# Side-chain swaps in a nanobody against a Brucella RapZ domain protein

The target was the RapZ C-terminal domain-containing protein from Brucella.

Target sequence: MGLVMYKIMSFGFKYSRPRDIAVIDVRDMRNPHNNMRLRPLTGKDKAVQEFVRKDAQYEQIFDSAAHKLNETGSLAFGCLGGRHRSVAMAELLAAYLRSRGQEVLVIHRELGRFNSPIS

Starting nanobody, numbered sequentially along the chain: EVQLAESGGGLVEPGGSLRLSCAASGRPVSSMIMGWGRQAPGKQRELVATINTAGVTKYVDSVKGRFTISRDNAKNTVYLQMNSLKPEDTAVYYCNALWTNSEGTLVSSWGQGTQVTVSS

Computed backbone of the complex, before any changes:
Amino acid sequence: MGLVMYKIMSFGFKYSRPRDIAVIDVRDMRNPHNNMRLRPLTGKDKAVQEFVRKDAQYEQIFDSAAHKLNETGSLAFGCLGGRHRSVAMAELLAAYLRSRGQEVLVIHRELGRFNSPIS
Amino acid sequence: EVQLAESGGGLVEPGGSLRLSCAASGRPVSSMIMGWGRQAPGKQRELVATINTAGVTKYVDSVKGRFTISRDNAKNTVYLQMNSLKPEDTAVYYCNALWTNSEGTLVSSWGQGTQVTVSS
């Protein structure tokens, strides 16, 4: 077993799709934005991660993602806004890999995004 | 685009059997990970059975030994044989598909659902 730096990205499909990286579309998972308590949070918050972990497709998507990541070394989760589902999936997969001693770089593309008012 | 149409739901007595069907279009069922989920009133939807492209099946503990997922590639259809039905199996059952599209993106879809009611 060698040292491997995995890369996991989250992004929003309402923005441009990342290139040259395997993409996993999680928009068909339940949307935390429809939950008033989760809406102001992000996928870095444990409450959002727990909501996502309980989704019917979670284990199937997680297993497919882990397999793809092992094959390619990198992947990107996408949801509509890039703040809840994709971020949560990236954090959960990264946590799993780190618990097994793997090095993981996580990039949440949309979490640094903000709208400046035009004045 | 993959479309999924479920059928075969109905009213059945405890201990009875039903077979659900999911007709898929747009892609061969053998090229997708297919599954059945269910949602009971007031509960979250849960996947109960899956069959991957290699034909390997998985089940949740609550249905193991009672439910069987299978596929018929010629009819492009996936089935859920449900035996020894219990009142707690009452739910809307949904077909599920997971596949890699022409852009190389892993995507998924749910069907519209079919009602299964187990009561005396």

All structures and binding effects described here were computed, not measured.

## 1. L98D/G104N/S109D

In the binder's CDR3 loop, L98 rested against target Q60, G104 grazed target R17 and V23, and S109 grazed target D28. The three swaps lowered predicted affinity sharply. No reliable complex emerged. An aspartate may be costly where leucine had packed, but the swaps were not separated.

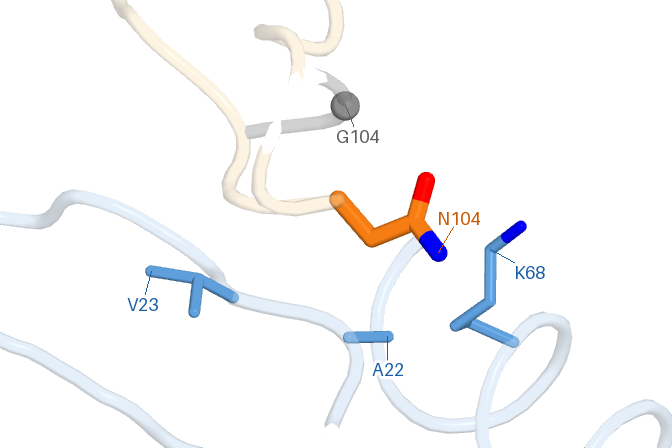
G104N overlaid on the earlier pose near target A22, V23 and K68, with the old side chain gray, the new one orange and target residues blue. Throughout, dashed lines are the polar contacts of just the one model drawn; only those that persist from model to model count as bonds in the text.

## 2. T50I/T105S/S108Y

Binder T50, in CDR2, brushed target Q60. In CDR3, T105 hydrogen-bonded to target R17 and lay against V23 and D25, while S108 hydrogen-bonded to target D28 and Q57. The prediction for this variant was strongly affinity-reducing. Its placement became uncertain, perhaps because tyrosine was too large for the serine's site.

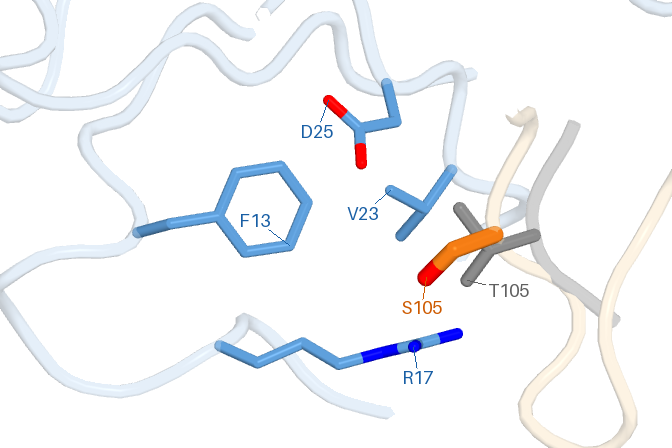
T105S overlaid on the earlier pose, with target F13, R17, V23 and D25.

## 3. L106S

Binder L106 paired its backbone with target strand residues V23 and D25 and laid its side chain on I24. Compared with the starting design, L106S produced far looser predicted binding. The model found no convincing pose. Serine can form the same backbone bonds, so the pairing probably needs support from a nonpolar side chain.

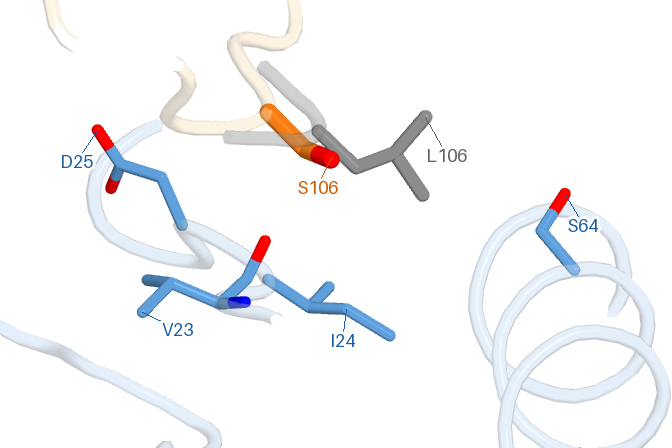
L106S overlaid on the earlier pose, with target V23, I24, D25 and S64.

## 4. S31E/G104D/S108I

Binder S31, in CDR1, had no steady contact, G104 skimmed target R17 and V23, and S108 bonded to target D28 and Q57. These swaps were predicted to weaken binding greatly. No dependable pose remained. Isoleucine lacks serine's hydroxyl, although the added negative charges may also have mattered.

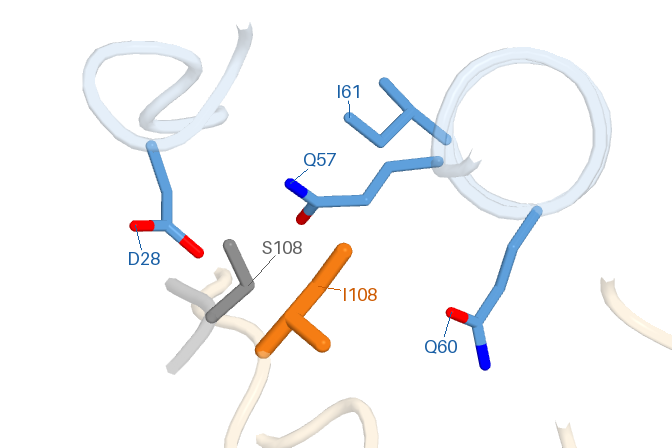
S108I with target D28, Q57, Q60 and I61.

## 5. S108A

This swap removed only the hydroxyl through which binder S108 bonded to target D28 and Q57. It lowered computed affinity steeply. The binder could no longer be placed with confidence. Since alanine adds no bulk, the hydroxyl itself seemed important to the starting design.

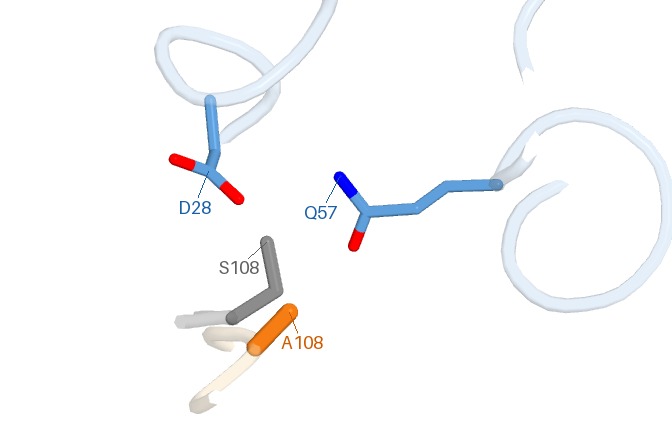
S108A with target D28 and Q57.

## 6. T53V/L106I/V107T

Binder T53 had no steady contact, L106 lay along the target strand at I24, and V107 leaned on target D25. The combination was modelled as affinity-enhancing and became the best design so far.

Binder I106 kept the backbone pairing and packing, and T107 added a hydrogen bond to target D25. Binder V53 still made no steady contact, and S108 lost its bond to target D28. Threonine offers valine's shape plus a hydroxyl, which plausibly suits an aspartate neighbor, though no swap was isolated.

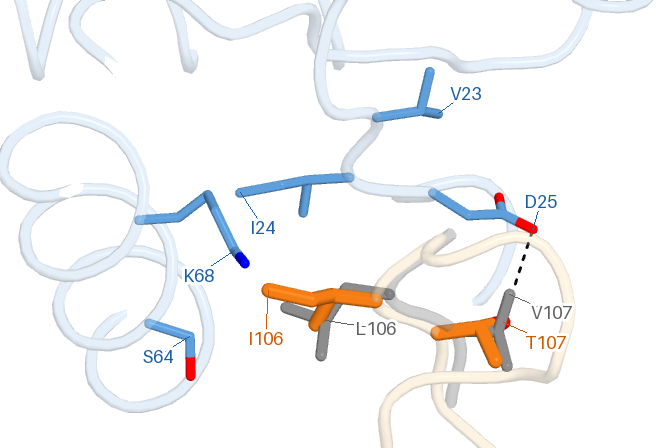
L106I/V107T with target V23, I24, D25, S64 and K68.

## 7. N96L/T105L/S108L

All three CDR3 residues made hydrogen bonds: N96 to target Q57 and Q60, T105 to target R17, and S108 to target Q57. Against the best design so far, the leucines gave much looser predicted binding. No clear pose survived, probably because nonpolar side chains could not satisfy these polar partners.

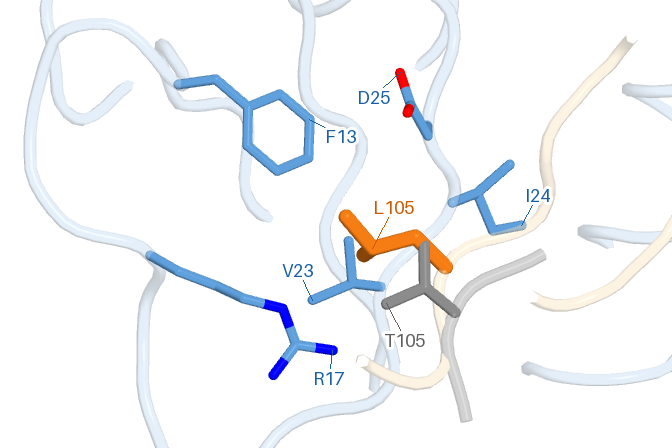
T105L overlaid on the earlier pose, with target F13, R17, V23, I24 and D25.

## 8. I33N/I106L/S108A

Binder I33, in CDR1, grazed target Q60 and S64, I106 covered target I24, and S108 bonded to target Q57. The screen predicted that this variant would weaken binding.

Binder N33 bonded to target S64, L106 kept the strand pairing, and L98 reached target I61. However, the bonds from binder positions 96 and 108 to target Q57 disappeared, as did that from T107 to target D25 and the packing of R45 against target A56. Those losses apparently outweighed the gains, although alanine at 108 allowed a defined pose this time.

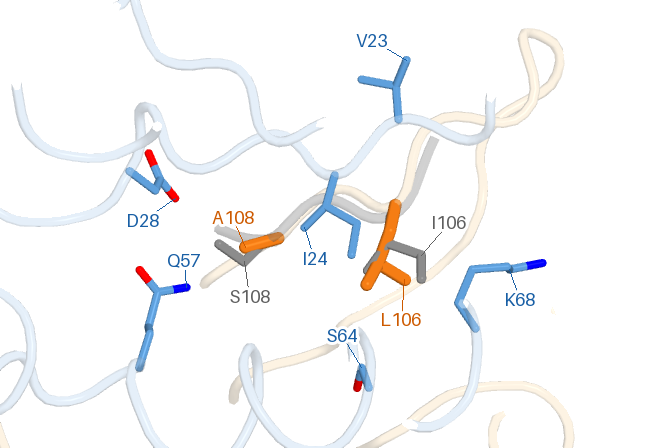
I106L/S108A with target V23, I24, D28, Q57, S64 and K68.

## 9. S108N

Binder S108, bonded to target Q57, became a larger polar residue. The swap cut predicted affinity severely. It left no trustworthy pose. Asparagine can also hydrogen-bond, so this site probably depends on serine's small size and short reach as well as its polarity.

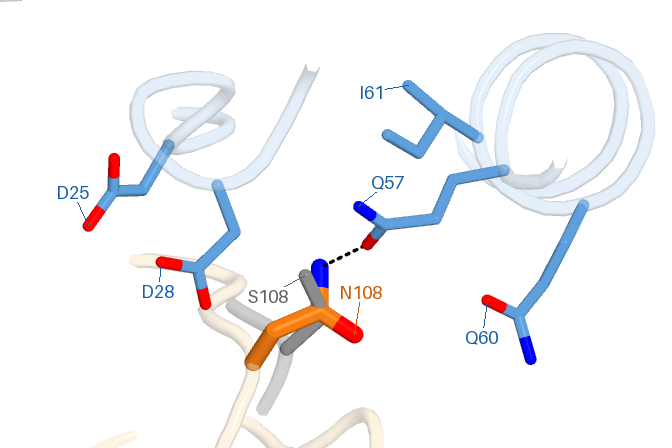
S108N with target D25, D28, Q57, Q60 and I61.

## 10. L98E/T105I/I106F

Binder L98 sat against target Q60, T105 bonded to target R17, and I106 rested on target I24. The computed effect was strongly affinity-reducing. With no reliable complex to inspect, the new charge at 98 and the missing hydroxyl at 105 were only possible causes.

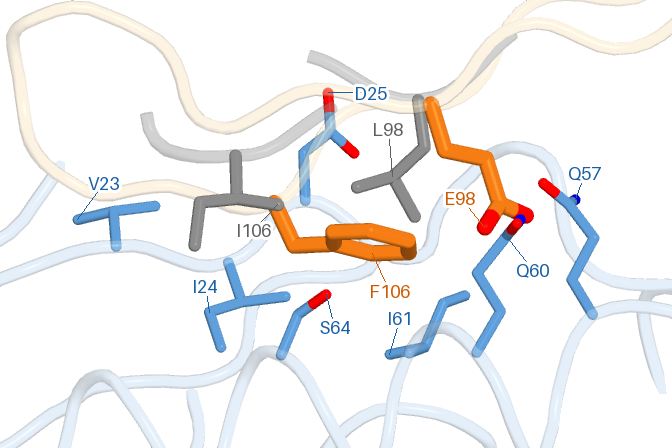
L98E/I106F overlaid on the earlier pose, with target V23, I24, D25, Q57, Q60, I61 and S64.

## 11. T105F

Binder T105 hydrogen-bonded to target R17 and touched V23 and D25. Relative to the best design so far, T105F produced far looser modelled binding. The ring settled against target F13, R17 and V23, but the hydrogen bond and the D25 contact were gone. Aromatic packing seemed a poor substitute for threonine's compact, polar fit.

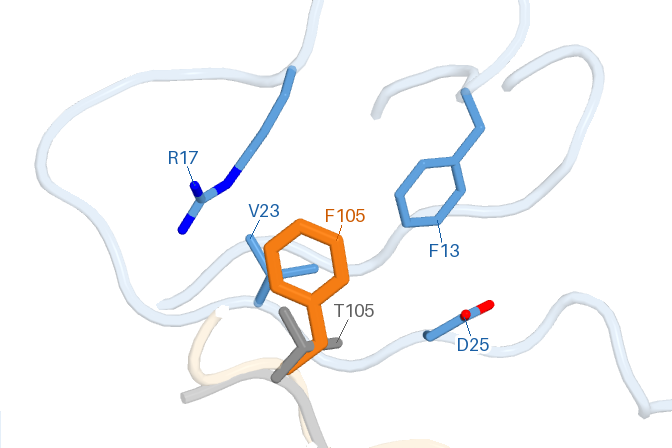
T105F with target F13, R17, V23 and D25.

## 12. I106F

Binder I106 paired with the backbone of target V23 and D25 and contacted I24. On its own, I106F was predicted to strengthen binding, and it was carried forward.

Phenylalanine kept those contacts and also reached target S64 on a helix. Binder S108 regained its bond to target D28, while N96 lost its bond to target Q60. The larger side chain probably filled the space between strand and helix better. This also pointed to L98E, T105I or both as the trouble in variant 10.

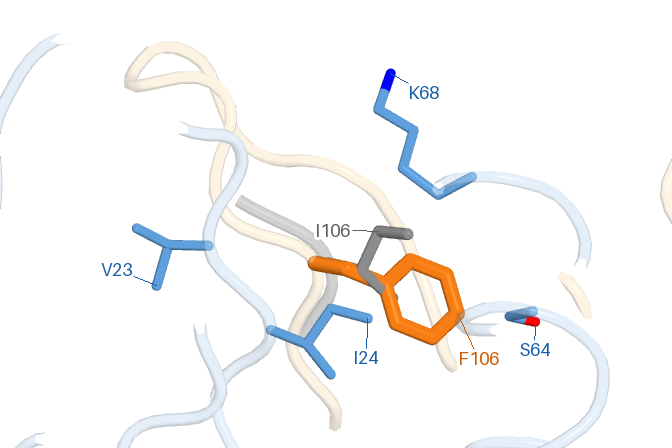
I106F with target V23, I24, S64 and K68.

## 13. I33K/L98W/G104M

Binder I33 lightly touched target Q60 and S64, L98 pressed on target Q60, and G104 brushed target R17 and V23. Together, these swaps lowered predicted affinity.

Binder W98 spread over target I24, Q60, I61 and S64, hydrogen-bonding to the last. Binder M104 met target I21 and A22 and paired with the V23 backbone, while K33 only grazed target Q60. These richer contacts did not explain the decline.

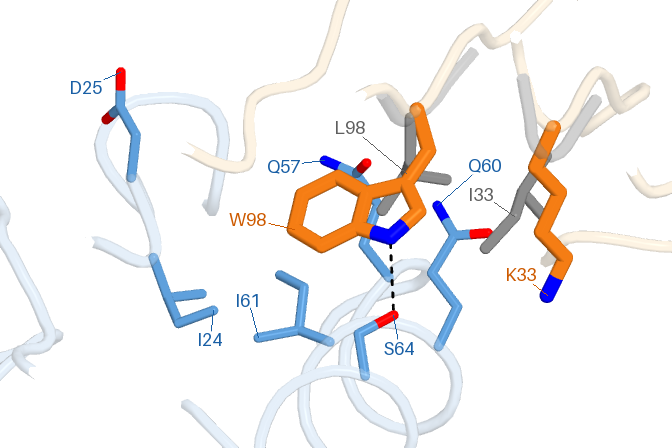
I33K/L98W with target I24, D25, Q57, Q60, I61 and S64.

## 14. N52L/T57I/F106L

Binder N52 and T57, in CDR2, had no steady contacts, whereas F106 spanned target I24 and S64. The prediction was affinity-reducing. Binder L106 kept the strand contacts but no longer reached target S64. Binder T107 also lost its bond to target D25, and Q44 its packing against target R30. Removing the ring was a plausible cause, though the CDR2 swaps could have acted indirectly.

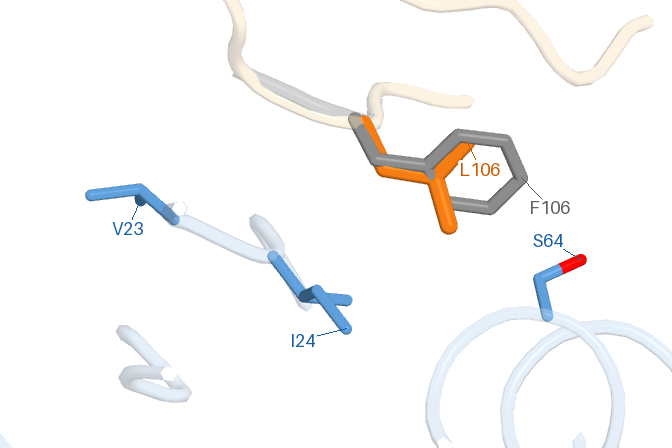
F106L with target V23, I24 and S64.

## 15. I33Y/W99Y/F106I

Binder I33 skimmed target Q60 and S64, W99 in CDR3 had no steady contact, and F106 lay on target I24 and S64. Compared with the best design so far, this variant produced tighter predicted binding and took its place.

Binder Y33 packed against target Q60, formed a backbone-mediated hydrogen bond with it, and bonded to D63. Binder I106 touched target I24 and K68, while Y99 made no steady contact. Elsewhere, binder K58 gained a salt bridge to target D63 and L47 gained packing against target Q57 and Q60, although S108 lost its bond to target Q57 and W110 its contact with target A56. A better grip on the helix probably offset the loss of phenylalanine, but no swap was isolated in this background.

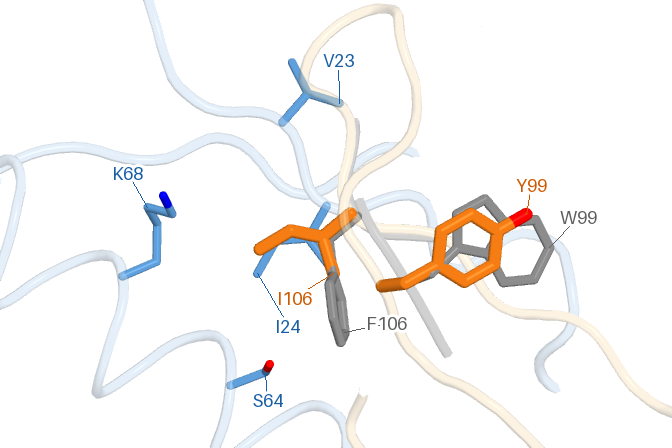
W99Y/F106I with target V23, I24, S64 and K68.

## 16. L98Y/E103D/I106P

Binder L98 contacted target Q60 and I61, E103 had a backbone hydrogen bond with target R17, and I106 paired with the target strand. These swaps were predicted to weaken binding drastically. The pose became uncertain. Proline lacks the backbone NH used in strand pairing, making it a likely contributor.

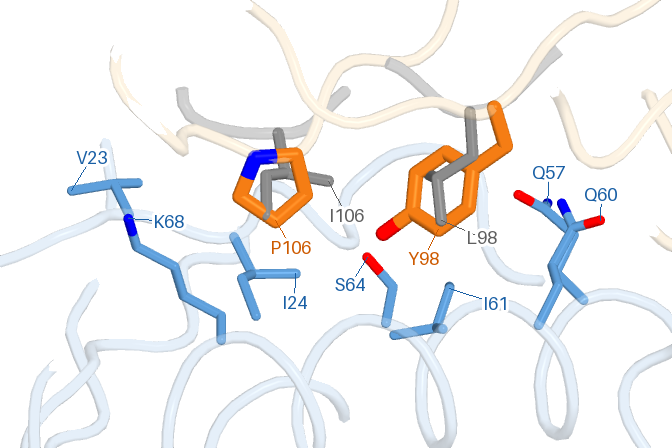
L98Y/I106P with target V23, I24, Q57, Q60, I61, S64 and K68.

## 17. Y33W/L98F/I106T

Binder Y33 bonded to target Q60 and D63, L98 rested on target Q60 and I61, and I106 on target I24 and K68. The swaps brought expected affinity down sharply.

Binder W33 touched both of tyrosine's partners without hydrogen-bonding, F98 additionally reached target S64, and T106 kept the strand pairing but lost target K68. Binder S108 switched from target D28 to Q57. Lost bonds at 33 and less nonpolar surface at 106 may both have contributed.

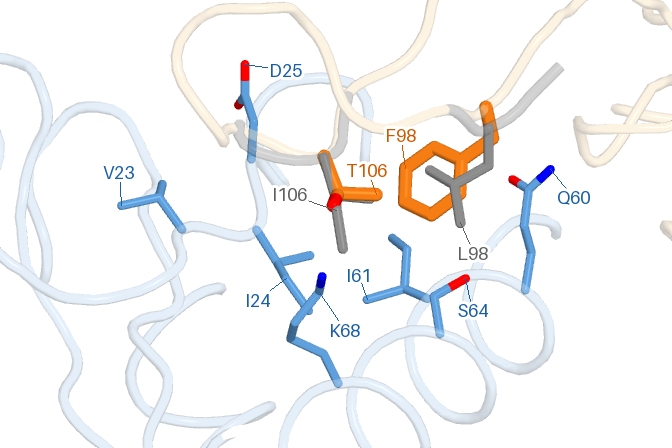
L98F/I106T with target V23, I24, D25, Q60, I61, S64 and K68.

## 18. Y33T/T105S/S108Y

Binder Y33 bonded to target Q60 and D63, T105 to target R17, and S108 to target D28. The set was computed to be strongly affinity-reducing. No convincing complex formed, as in variant 2, which shared T105S/S108Y. That pair was therefore suspect, and threonine at 33 was probably also too short to replace tyrosine.

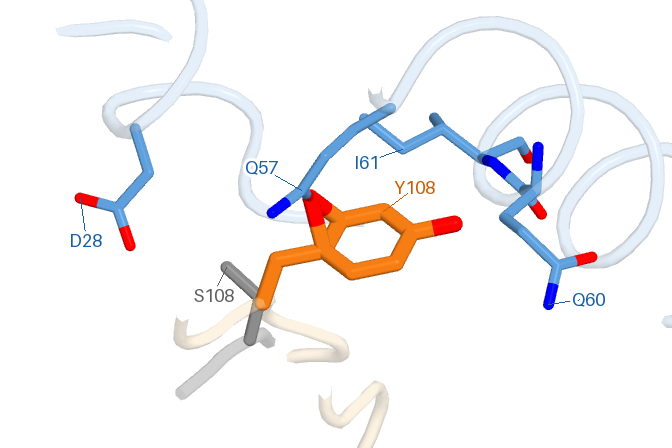
S108Y with target D28, Q57, Q60 and I61.

## 19. N96T/L98I/T107I

Binder N96 bonded to target Q60, L98 lay against target Q60 and I61, and T107 now only grazed target D25. Against the best design so far, the variant gave much looser predicted binding. It had no dependable pose. Side chains that branch next to the backbone may have fitted poorly at 96 and 98, but the cause remained unresolved.

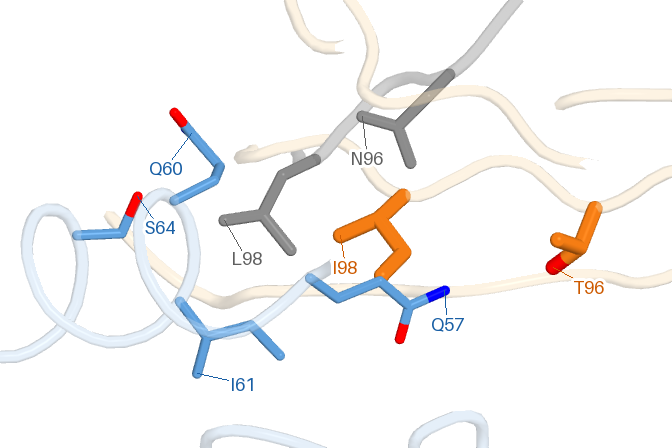
N96T/L98I with target Q57, Q60, I61 and S64.

## The final design and what the predictions favor

The best design overall was variant 15, predicted to bind far better than the start. It carried I33Y/T53V/W99Y/L106I/V107T.

Final sequence: EVQLAESGGGLVEPGGSLRLSCAASGRPVSSMYMGWGRQAPGKQRELVATINVAGVTKYVDSVKGRFTISRDNAKNTVYLQMNSLKPEDTAVYYCNALYTNSEGTITSSWGQGTQVTVSS

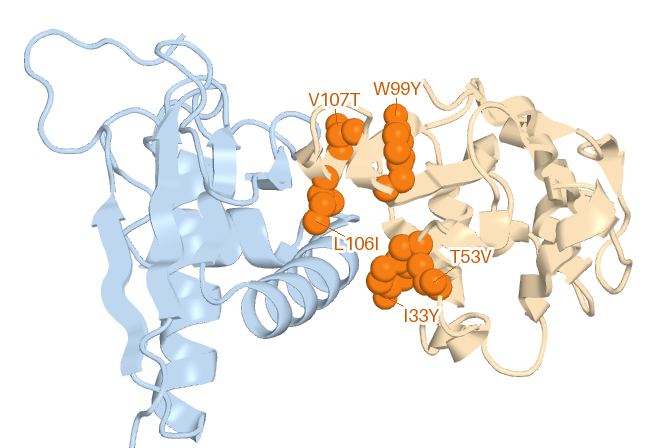
The final complex, with the target pale blue, the binder pale orange and side chains that differ from the start as orange spheres.

The predictions favor a CDR3 that pairs its backbone with target V23 and D25 and covers I24 with a sizeable nonpolar side chain at binder position 106. Isoleucine served in the final design. Phenylalanine did better in a direct comparison but was never combined with binder Y33. On either side, the predictions favor small hydroxyl-bearing residues: T105 for target R17, and S108 for target D28 or Q57.

Along the target helix, the favored binder offers Y33 and K58 to target D63, and N96 and L98 to target Q60. Its framework adds L47 and W110 against target Q57, and a Q44 hydrogen bond to target R30.

The clearest swaps to avoid are serine at 106, phenylalanine at 105, and alanine or asparagine at 108. Proline at 106 and every replacement of L98 also fared poorly, though only in combinations. Overall, the predictions favor nonpolar packing at 98 and 106 surrounded by closely fitted hydrogen bonds, and extra contact alone does not ensure improvement.